Editing a minibinder against a Sphingomonas DUF4440 protein

The starting design is a helical minibinder of 72 residues, modelled against a DUF4440 domain-containing protein from an unclassified Sphingomonas. Every structure and binding outcome here is computed, and none has been measured.

Target sequence: MRYSSTYAGRFRRMIGISAVAAIMALAGESAAHPSRSASEPFVPLLRGFLDAERDFDQAGIAARITQDYVEVSPIGEVDERERMLGFYALANKRAAPAIALDEVTTQVVRDAATVTARLGYSVPGPDGQVRMIVMRGGFVFRRERGNWKIAFAQYTPIRPSKSGR

Starting design: DDEEAEEIVELLLKADDDDDEDALEEILDKFGPTHFQEAMPIYLLDIFENSDDDEEAKELVQEYLKYMFRKV

This is the structural model for those sequences.
Amino acid sequence: MRYSSTYAGRFRRMIGISAVAAIMALAGESAAHPSRSASEPFVPLLRGFLDAERDFDQAGIAARITQDYVEVSPIGEVDERERMLGFYALANKRAAPAIALDEVTTQVVRDAATVTARLGYSVPGPDGQVRMIVMRGGFVFRRERGNWKIAFAQYTPIRPSKSGR
Amino acid sequence: DDEEAEEIVELLLKADDDDDEDALEEILDKFGPTHFQEAMPIYLLDIFENSDDDEEAKELVQEYLKYMFRKV
Repeated sequence: MRYSSTYAGRFRRMIGISAVAAIMALAGESAAHPSRSASEPFVPLLRGFLDAERDFDQAGIAARITQDYVEVSPIGEVDERERMLGFYALANKRAAPAIALDEVTTQVVRDAATVTARLGYSVPGPDGQVRMIVMRGGFVFRRERGNWKIAFAQYTPIRPSKSGR
Repeated sequence: DDEEAEEIVELLLKADDDDDEDALEEILDKFGPTHFQEAMPIYLLDIFENSDDDEEAKELVQEYLKYMFRKV
């Protein structure tokens, strides 16, 4: 794989990467409130997508994303559908951490939905304690031929807070 | 596997201590393109930036590397 100059050298410091909120600029028109019942269809869908990625199940990932899917990686690379699917070739399979989903928000307008979630990546530490790597995921779902599929994903690393959360 | 983890820790130390841009690019090339793989060097460098004890930070980083590069 080639990642050298595409990772954009020195400007990839995490200080300037915080653009997930811009995708949700349409939230002002929605009356939807984040709630358990409002977010239920999207939590299982997002879980299924993440599980397919954990398993490097390329066909399962492809079934859950739109034909025009785009992803923005934690380091700011923009990857279209076929490039992203290529990351999950079975020959490249590696161990993946368990991912907890919480702090889910959902706003639905017609056939589109904006979903955000806190993604907690649990990694066992040498002292027997679980370490957590945290990202904020932003997802746009669209109906494609009657089924909700992910059209866009963006992952923003969250720096651990000194005072806790 | 252990030899690869040691090599990556040495690259992380070069990137952290010397601001070595070539070492940083090599690290990113080694981790892979999935979102959990790309997030990892960001967090590992943060461990070194916030650590007062390099040996403890190195041991923690090596443990994360063993997990993330393990074949399944």

The binder sits mainly on its third helix, where His35, Phe36, Glu38, Ala39, Met40 and Tyr43 meet the target's strands and neighbouring loops. The binder loop just before that helix rests on target Phe87 and Tyr88. The fourth helix lies along target Val123, Pro124 and Pro126, and the tail reaches target Lys93 to Ala95. Each mutant is compared with the working design, meaning the best so far.

1. Q: Does valine in place of binder Thr34 disrupt association with the target? A: Yes, predicted association is severely disrupted. Thr34, in the loop before the third helix, rests against target Tyr88. Valine touches both Tyr88 and Phe87, but the pose shifts. Despite some new contacts elsewhere, binder Pro33 leaves target Phe87 and binder Val72 leaves target Arg94 and Ala95. The side chains are similar in size, so threonine's hydroxyl may help shape the loop.

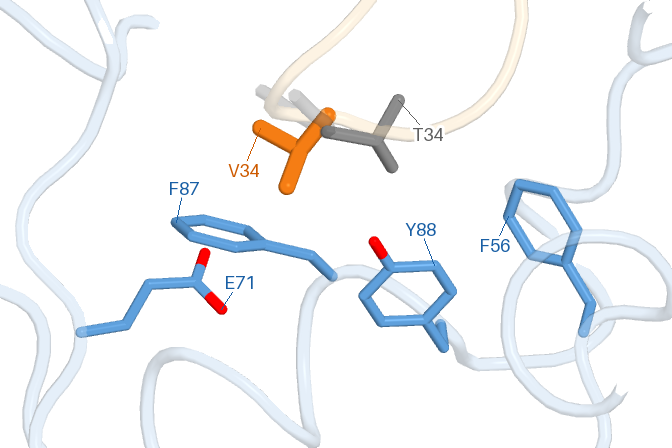
Valine in place of Thr34 near target Phe87 and Tyr88, with the old side chain gray, the new one orange and target residues blue. In every panel, a dashed line is a polar contact in that particular model; only those that persist from model to model count as bonds in the text.

2. Q: Can the mutant with tyrosine in place of binder Glu25 out-bind the working design? A: No, it is predicted to fall far short. Glu25, in the second helix, has no consistent contact with the target, yet the mutant cannot be placed with confidence. The contacts do not explain this.

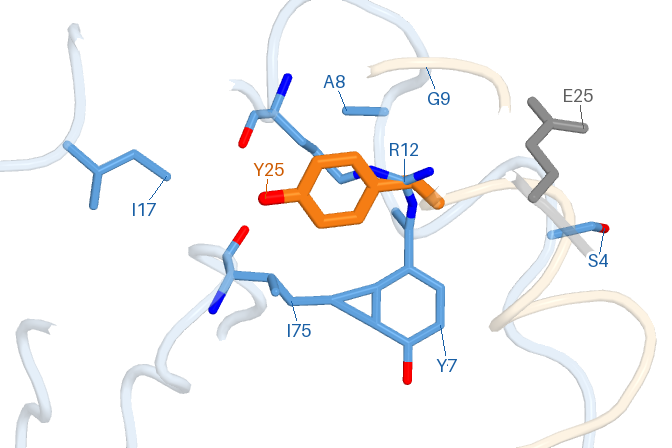
Tyrosine in place of Glu25, overlaid on the working design's pose, with target Tyr7, Arg12 and Ile75.

3. Q: Is aspartate in place of binder Phe36 expected to enhance or reduce affinity? A: It is expected to reduce it greatly. The phenylalanine ring lies against target Pro97 and Tyr121, whereas the mutant finds no reliable pose. A short, charged side chain probably cannot cover that surface and is costly to bury.

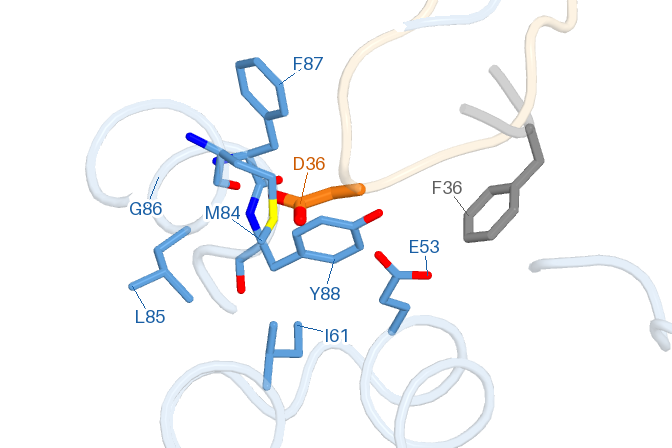
Aspartate in place of Phe36, overlaid on the working design's pose, with target Glu53, Phe87 and Tyr88.

4. Q: Is arginine in place of binder His35 tolerated without loss of affinity? A: No, much of the predicted affinity is lost. His35 hydrogen-bonds to target Glu53 and Tyr121 while nestling among Pro74, Tyr121, Met135 and Tyr155. With arginine, the binder's placement becomes uncertain. Although its charge could complement Glu53, arginine is probably the wrong shape for this pocket.

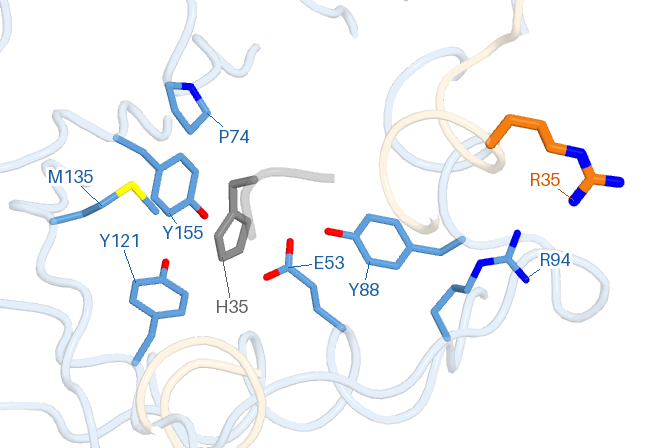
Arginine in place of His35, overlaid on the working design's pose, with target Glu53, Pro74, Tyr121 and Met135.

5. Q: Does isoleucine in place of binder Phe36 disrupt association? A: Yes, and heavily, according to the prediction. No dependable pose emerges to replace the one with the ring against target Pro97 and Tyr121. Being hydrophobic is evidently not enough here: isoleucine branches close to the backbone and may lack the necessary reach.

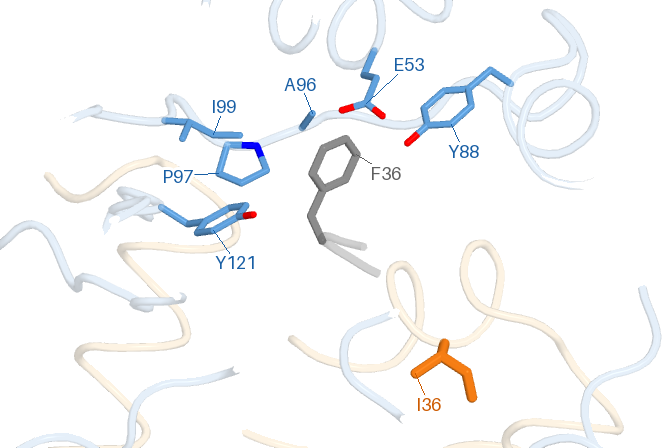
Isoleucine in place of Phe36, overlaid on the working design's pose, with target Pro97, Ile99 and Tyr121.

6. Q: Can the mutant with serine in place of binder Asp29 out-bind the working design? A: No, its computed binding is far weaker. Asp29, in the second helix, makes no lasting target contact, but the mutant's position on the target is unresolved. Serine may destabilize the helix, though the contacts offer no explanation.

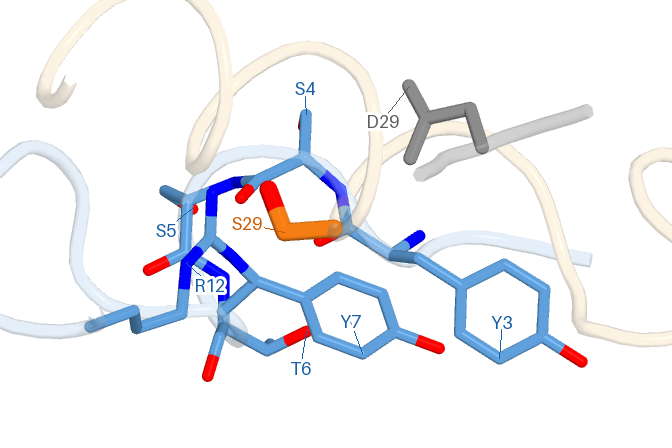
Serine in place of Asp29, overlaid on the working design's pose, with target Tyr3, Tyr7 and Arg12.

7. Q: Is leucine in place of binder Gly32 expected to enhance or reduce affinity? A: It is expected to do neither. This loop glycine has no regular target contact, while leucine reaches target Phe56, Asn92 and Arg94. Elsewhere, binder Glu49 gains a salt bridge to target Arg12, and binder Glu38 slips off target Pro74. There seems to be room for bulk, but no net reward, and the edit is not kept.

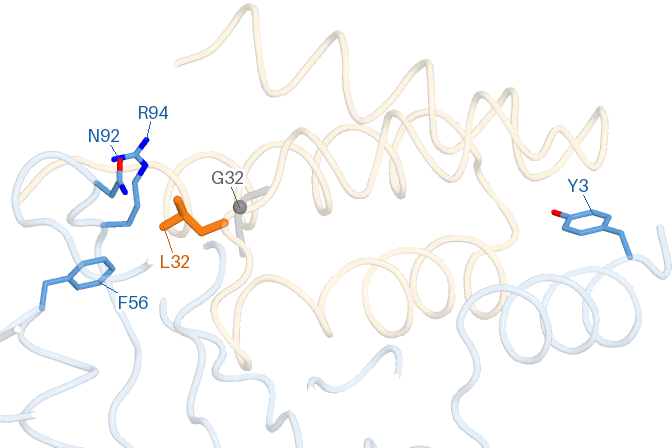
Leucine in place of Gly32, with target Phe56, Asn92 and Arg94.

8. Q: Is leucine in place of binder Glu49 tolerated without loss of affinity? A: No, predicted affinity drops sharply. Glu49, late in the third helix, only grazes target Arg159, yet the mutant has no trustworthy pose. So faint a contact hardly explains the loss, although attraction to nearby target arginines may matter.

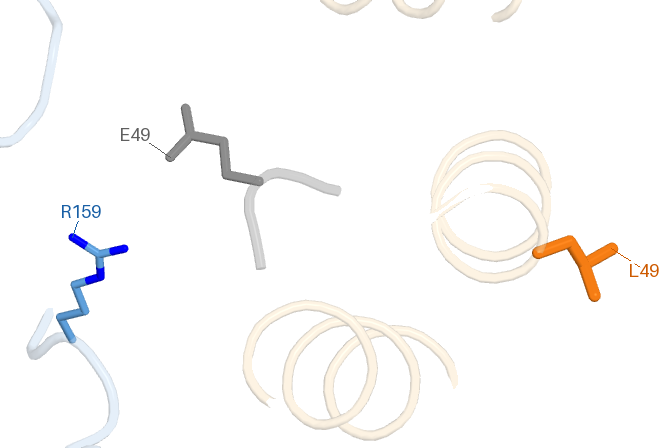
Leucine in place of Glu49, overlaid on the working design's pose, with target Arg159.

9. Q: Does tyrosine in place of binder Pro33 disrupt association? A: No, predicted association is essentially unaffected. The pose shifts, but tyrosine leans on target Phe87 as proline does. Either ring apparently serves at this loop position, and the working design keeps proline.

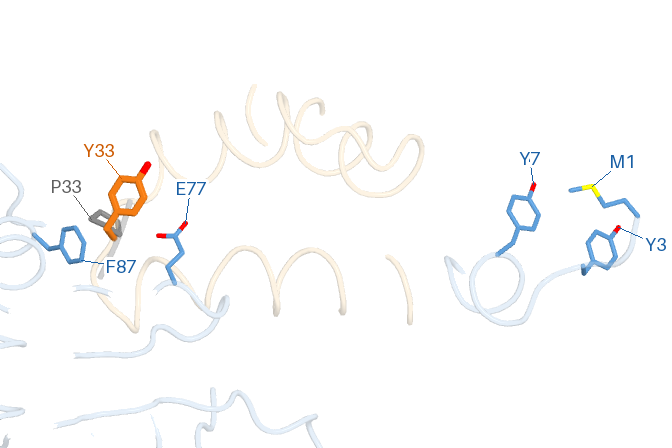
Tyrosine in place of Pro33, with target Tyr7, Glu77 and Phe87.

10. Q: Can the mutant with leucine in place of binder Glu21 out-bind the working design? A: No, it trails far behind in the prediction. Glu21, in the second helix, has no persistent target partner, so the contacts do not account for the mutant's failure to settle. As at binder Glu25, Asp29 and Glu49, a negative charge is removed, which could weaken long-range attraction to the target's arginines.

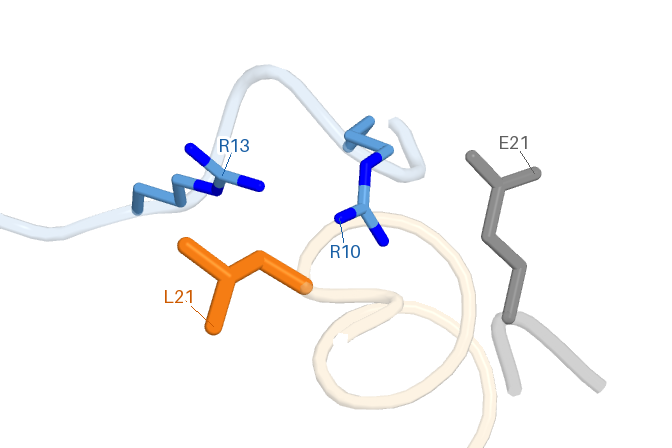
Leucine in place of Glu21, overlaid on the working design's pose, with target Arg10 and Arg13.

11. Q: Is glutamine in place of binder Phe36 expected to enhance or reduce affinity? A: Neither; expected affinity stays about level. Glutamine keeps the contacts with target Pro97 and Tyr121 and adds hydrogen bonds to Glu53 and Tyr88. The pose shifts: binder His35 gains a hydrogen bond to target Tyr155, among other changes, while binder Tyr43 loses its bonds to the target backbone. Unlike aspartate and isoleucine, glutamine may succeed by combining reach with an uncharged tip. Phenylalanine stays in the working design.

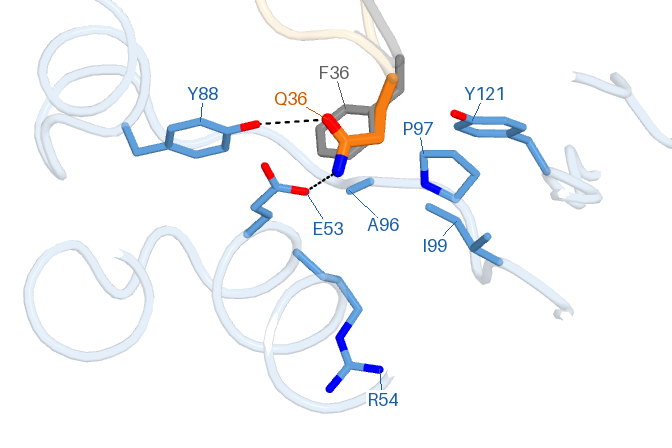
Glutamine in place of Phe36, with target Glu53, Tyr88, Pro97 and Tyr121.

12. Q: Is arginine in place of binder Glu38 tolerated without loss of affinity? A: Yes, and predicted affinity even improves. Glu38, in the third helix, hydrogen-bonds to target Ser73 and rests on Pro74 and Ile75. Arginine gives up the hydrogen bond, keeps the packing and forms a salt bridge with target Glu77. Exchanging a like charge for an opposite one probably explains the gain. This mutant becomes the working design.

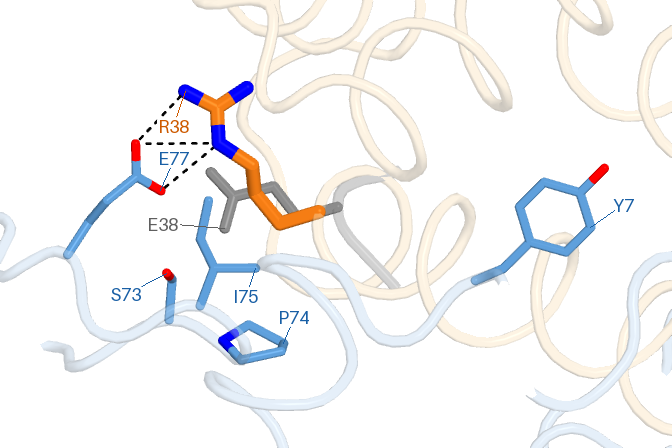
Arginine in place of Glu38, with target Ser73, Pro74, Ile75 and Glu77.

13. Q: Does methionine in place of binder Phe69 disrupt association? A: No, computed association hardly changes. In the working design, this fourth-helix ring lies against target Arg94. Methionine only brushes that residue, and the backbone of binder Lys30 loses its hydrogen bond to it. These contacts appear dispensable, but the edit brings no gain and is left out.

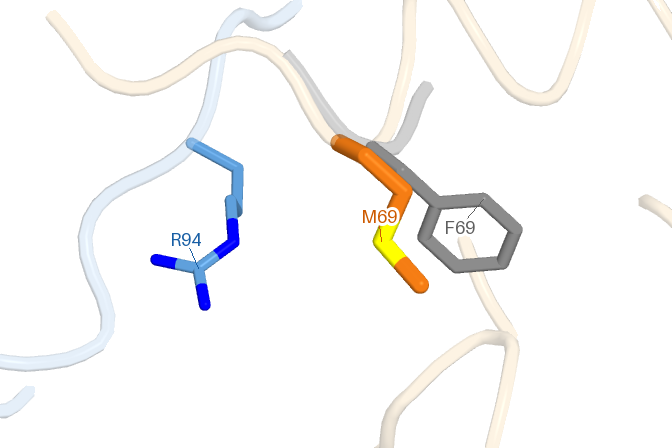
Methionine in place of Phe69, with target Arg94.

14. Q: Can the mutant with leucine in place of binder Ala39 out-bind the working design? A: Yes, it is predicted to do so. Alanine, in the third helix, touches target Pro74 and Met135. Leucine leaves Pro74 and reaches Tyr121, Ile133 and Pro157 as well as Met135, probably filling a hydrophobic hollow that a methyl group leaves partly empty. The backbone of binder Phe31 also gains a hydrogen bond to target Arg94. Leucine joins Arg38 in the working design.

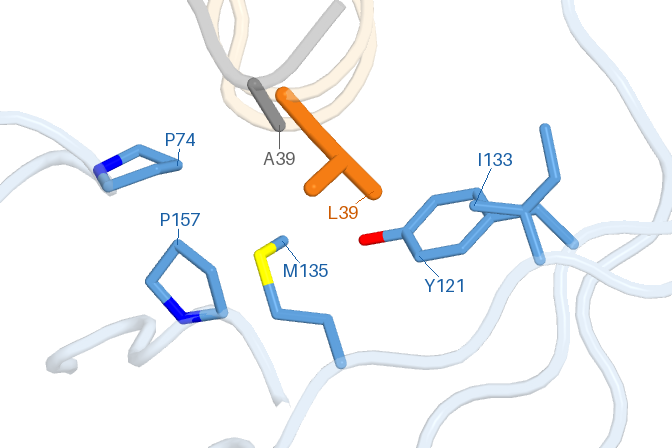
Leucine in place of Ala39, with target Tyr121, Ile133, Met135 and Pro157.

15. Q: Is alanine in place of binder His35 expected to enhance or reduce affinity? A: A large reduction is expected. Alanine cannot hydrogen-bond to target Glu53 and Tyr121 or fill the surrounding pocket, and no convincing pose remains. Since the longer arginine also fares badly, the site seems to need histidine's particular size and bonding geometry.

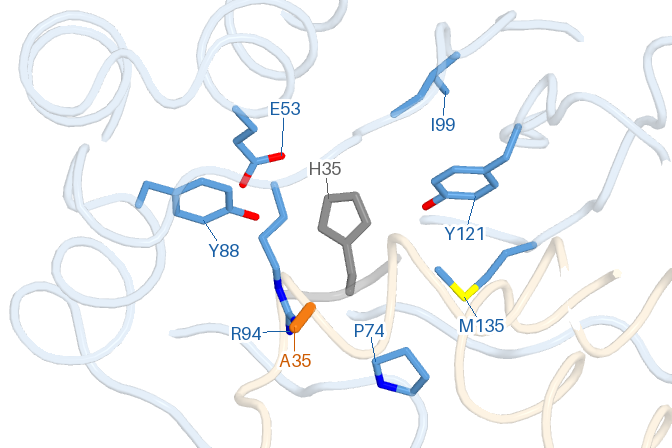
Alanine in place of His35, overlaid on the working design's pose, with target Glu53, Pro74, Tyr121 and Met135.

16. Q: Is aspartate in place of binder Glu63 tolerated without loss of affinity? A: Yes, with predicted affinity about unchanged. Both side chains touch target Pro126 from the fourth helix, and binder Arg70 picks up a contact with target Ala95. The extra length of glutamate seems unimportant here, and the edit is not adopted.

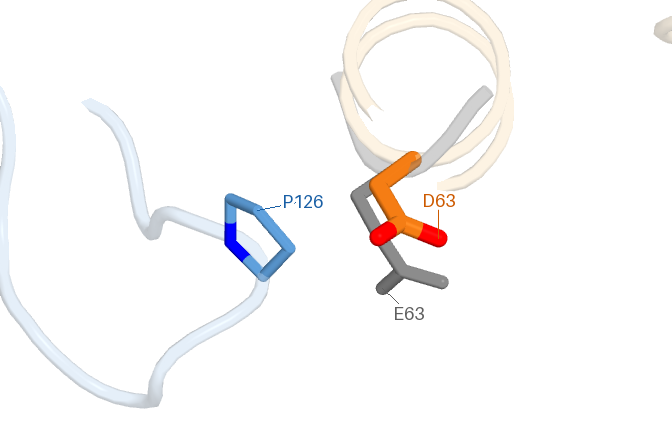
Aspartate in place of Glu63, with target Pro126.

The best design overall carries arginine in place of Glu38 and leucine in place of Ala39. It is predicted to bind far better than the starting design, with a confidently modelled interface.

Final design: DDEEAEEIVELLLKADDDDDEDALEEILDKFGPTHFQRLMPIYLLDIFENSDDDEEAKELVQEYLKYMFRKV

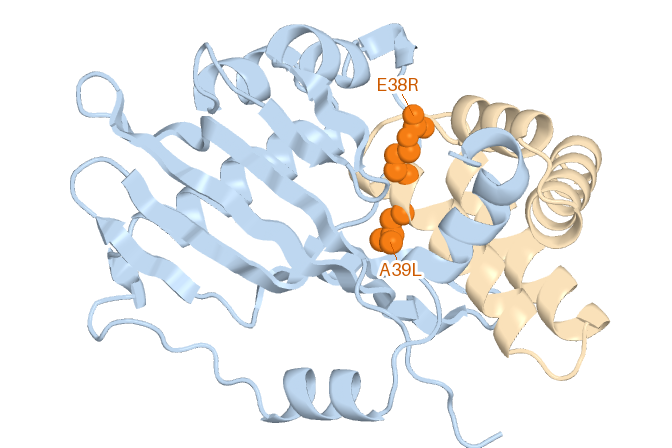
The whole final complex, with the target pale blue, the binder pale orange and the side chains that differ from the start as orange spheres.

What does this target want from a binder? The predictions favor an interface carried by the third helix. They favor histidine at binder position 35, bonded to target Glu53 and Tyr121, and a far-reaching, uncharged side chain at 36, either phenylalanine or glutamine, against target Pro97 and Tyr121. Position 38 does best with a long, positive side chain facing target Glu77, and position 39 with a hydrophobic one large enough to meet target Tyr121, Ile133, Met135 and Pro157. Binder positions 32, 33, 63 and 69 accept the alternatives tried, without predicted benefit.

The predictions argue against arginine or alanine at binder position 35, aspartate or isoleucine at 36, and valine at 34. They also favor keeping the binder's acidic Glu21, Glu25, Asp29 and Glu49, even though these make little or no direct contact in the starting design.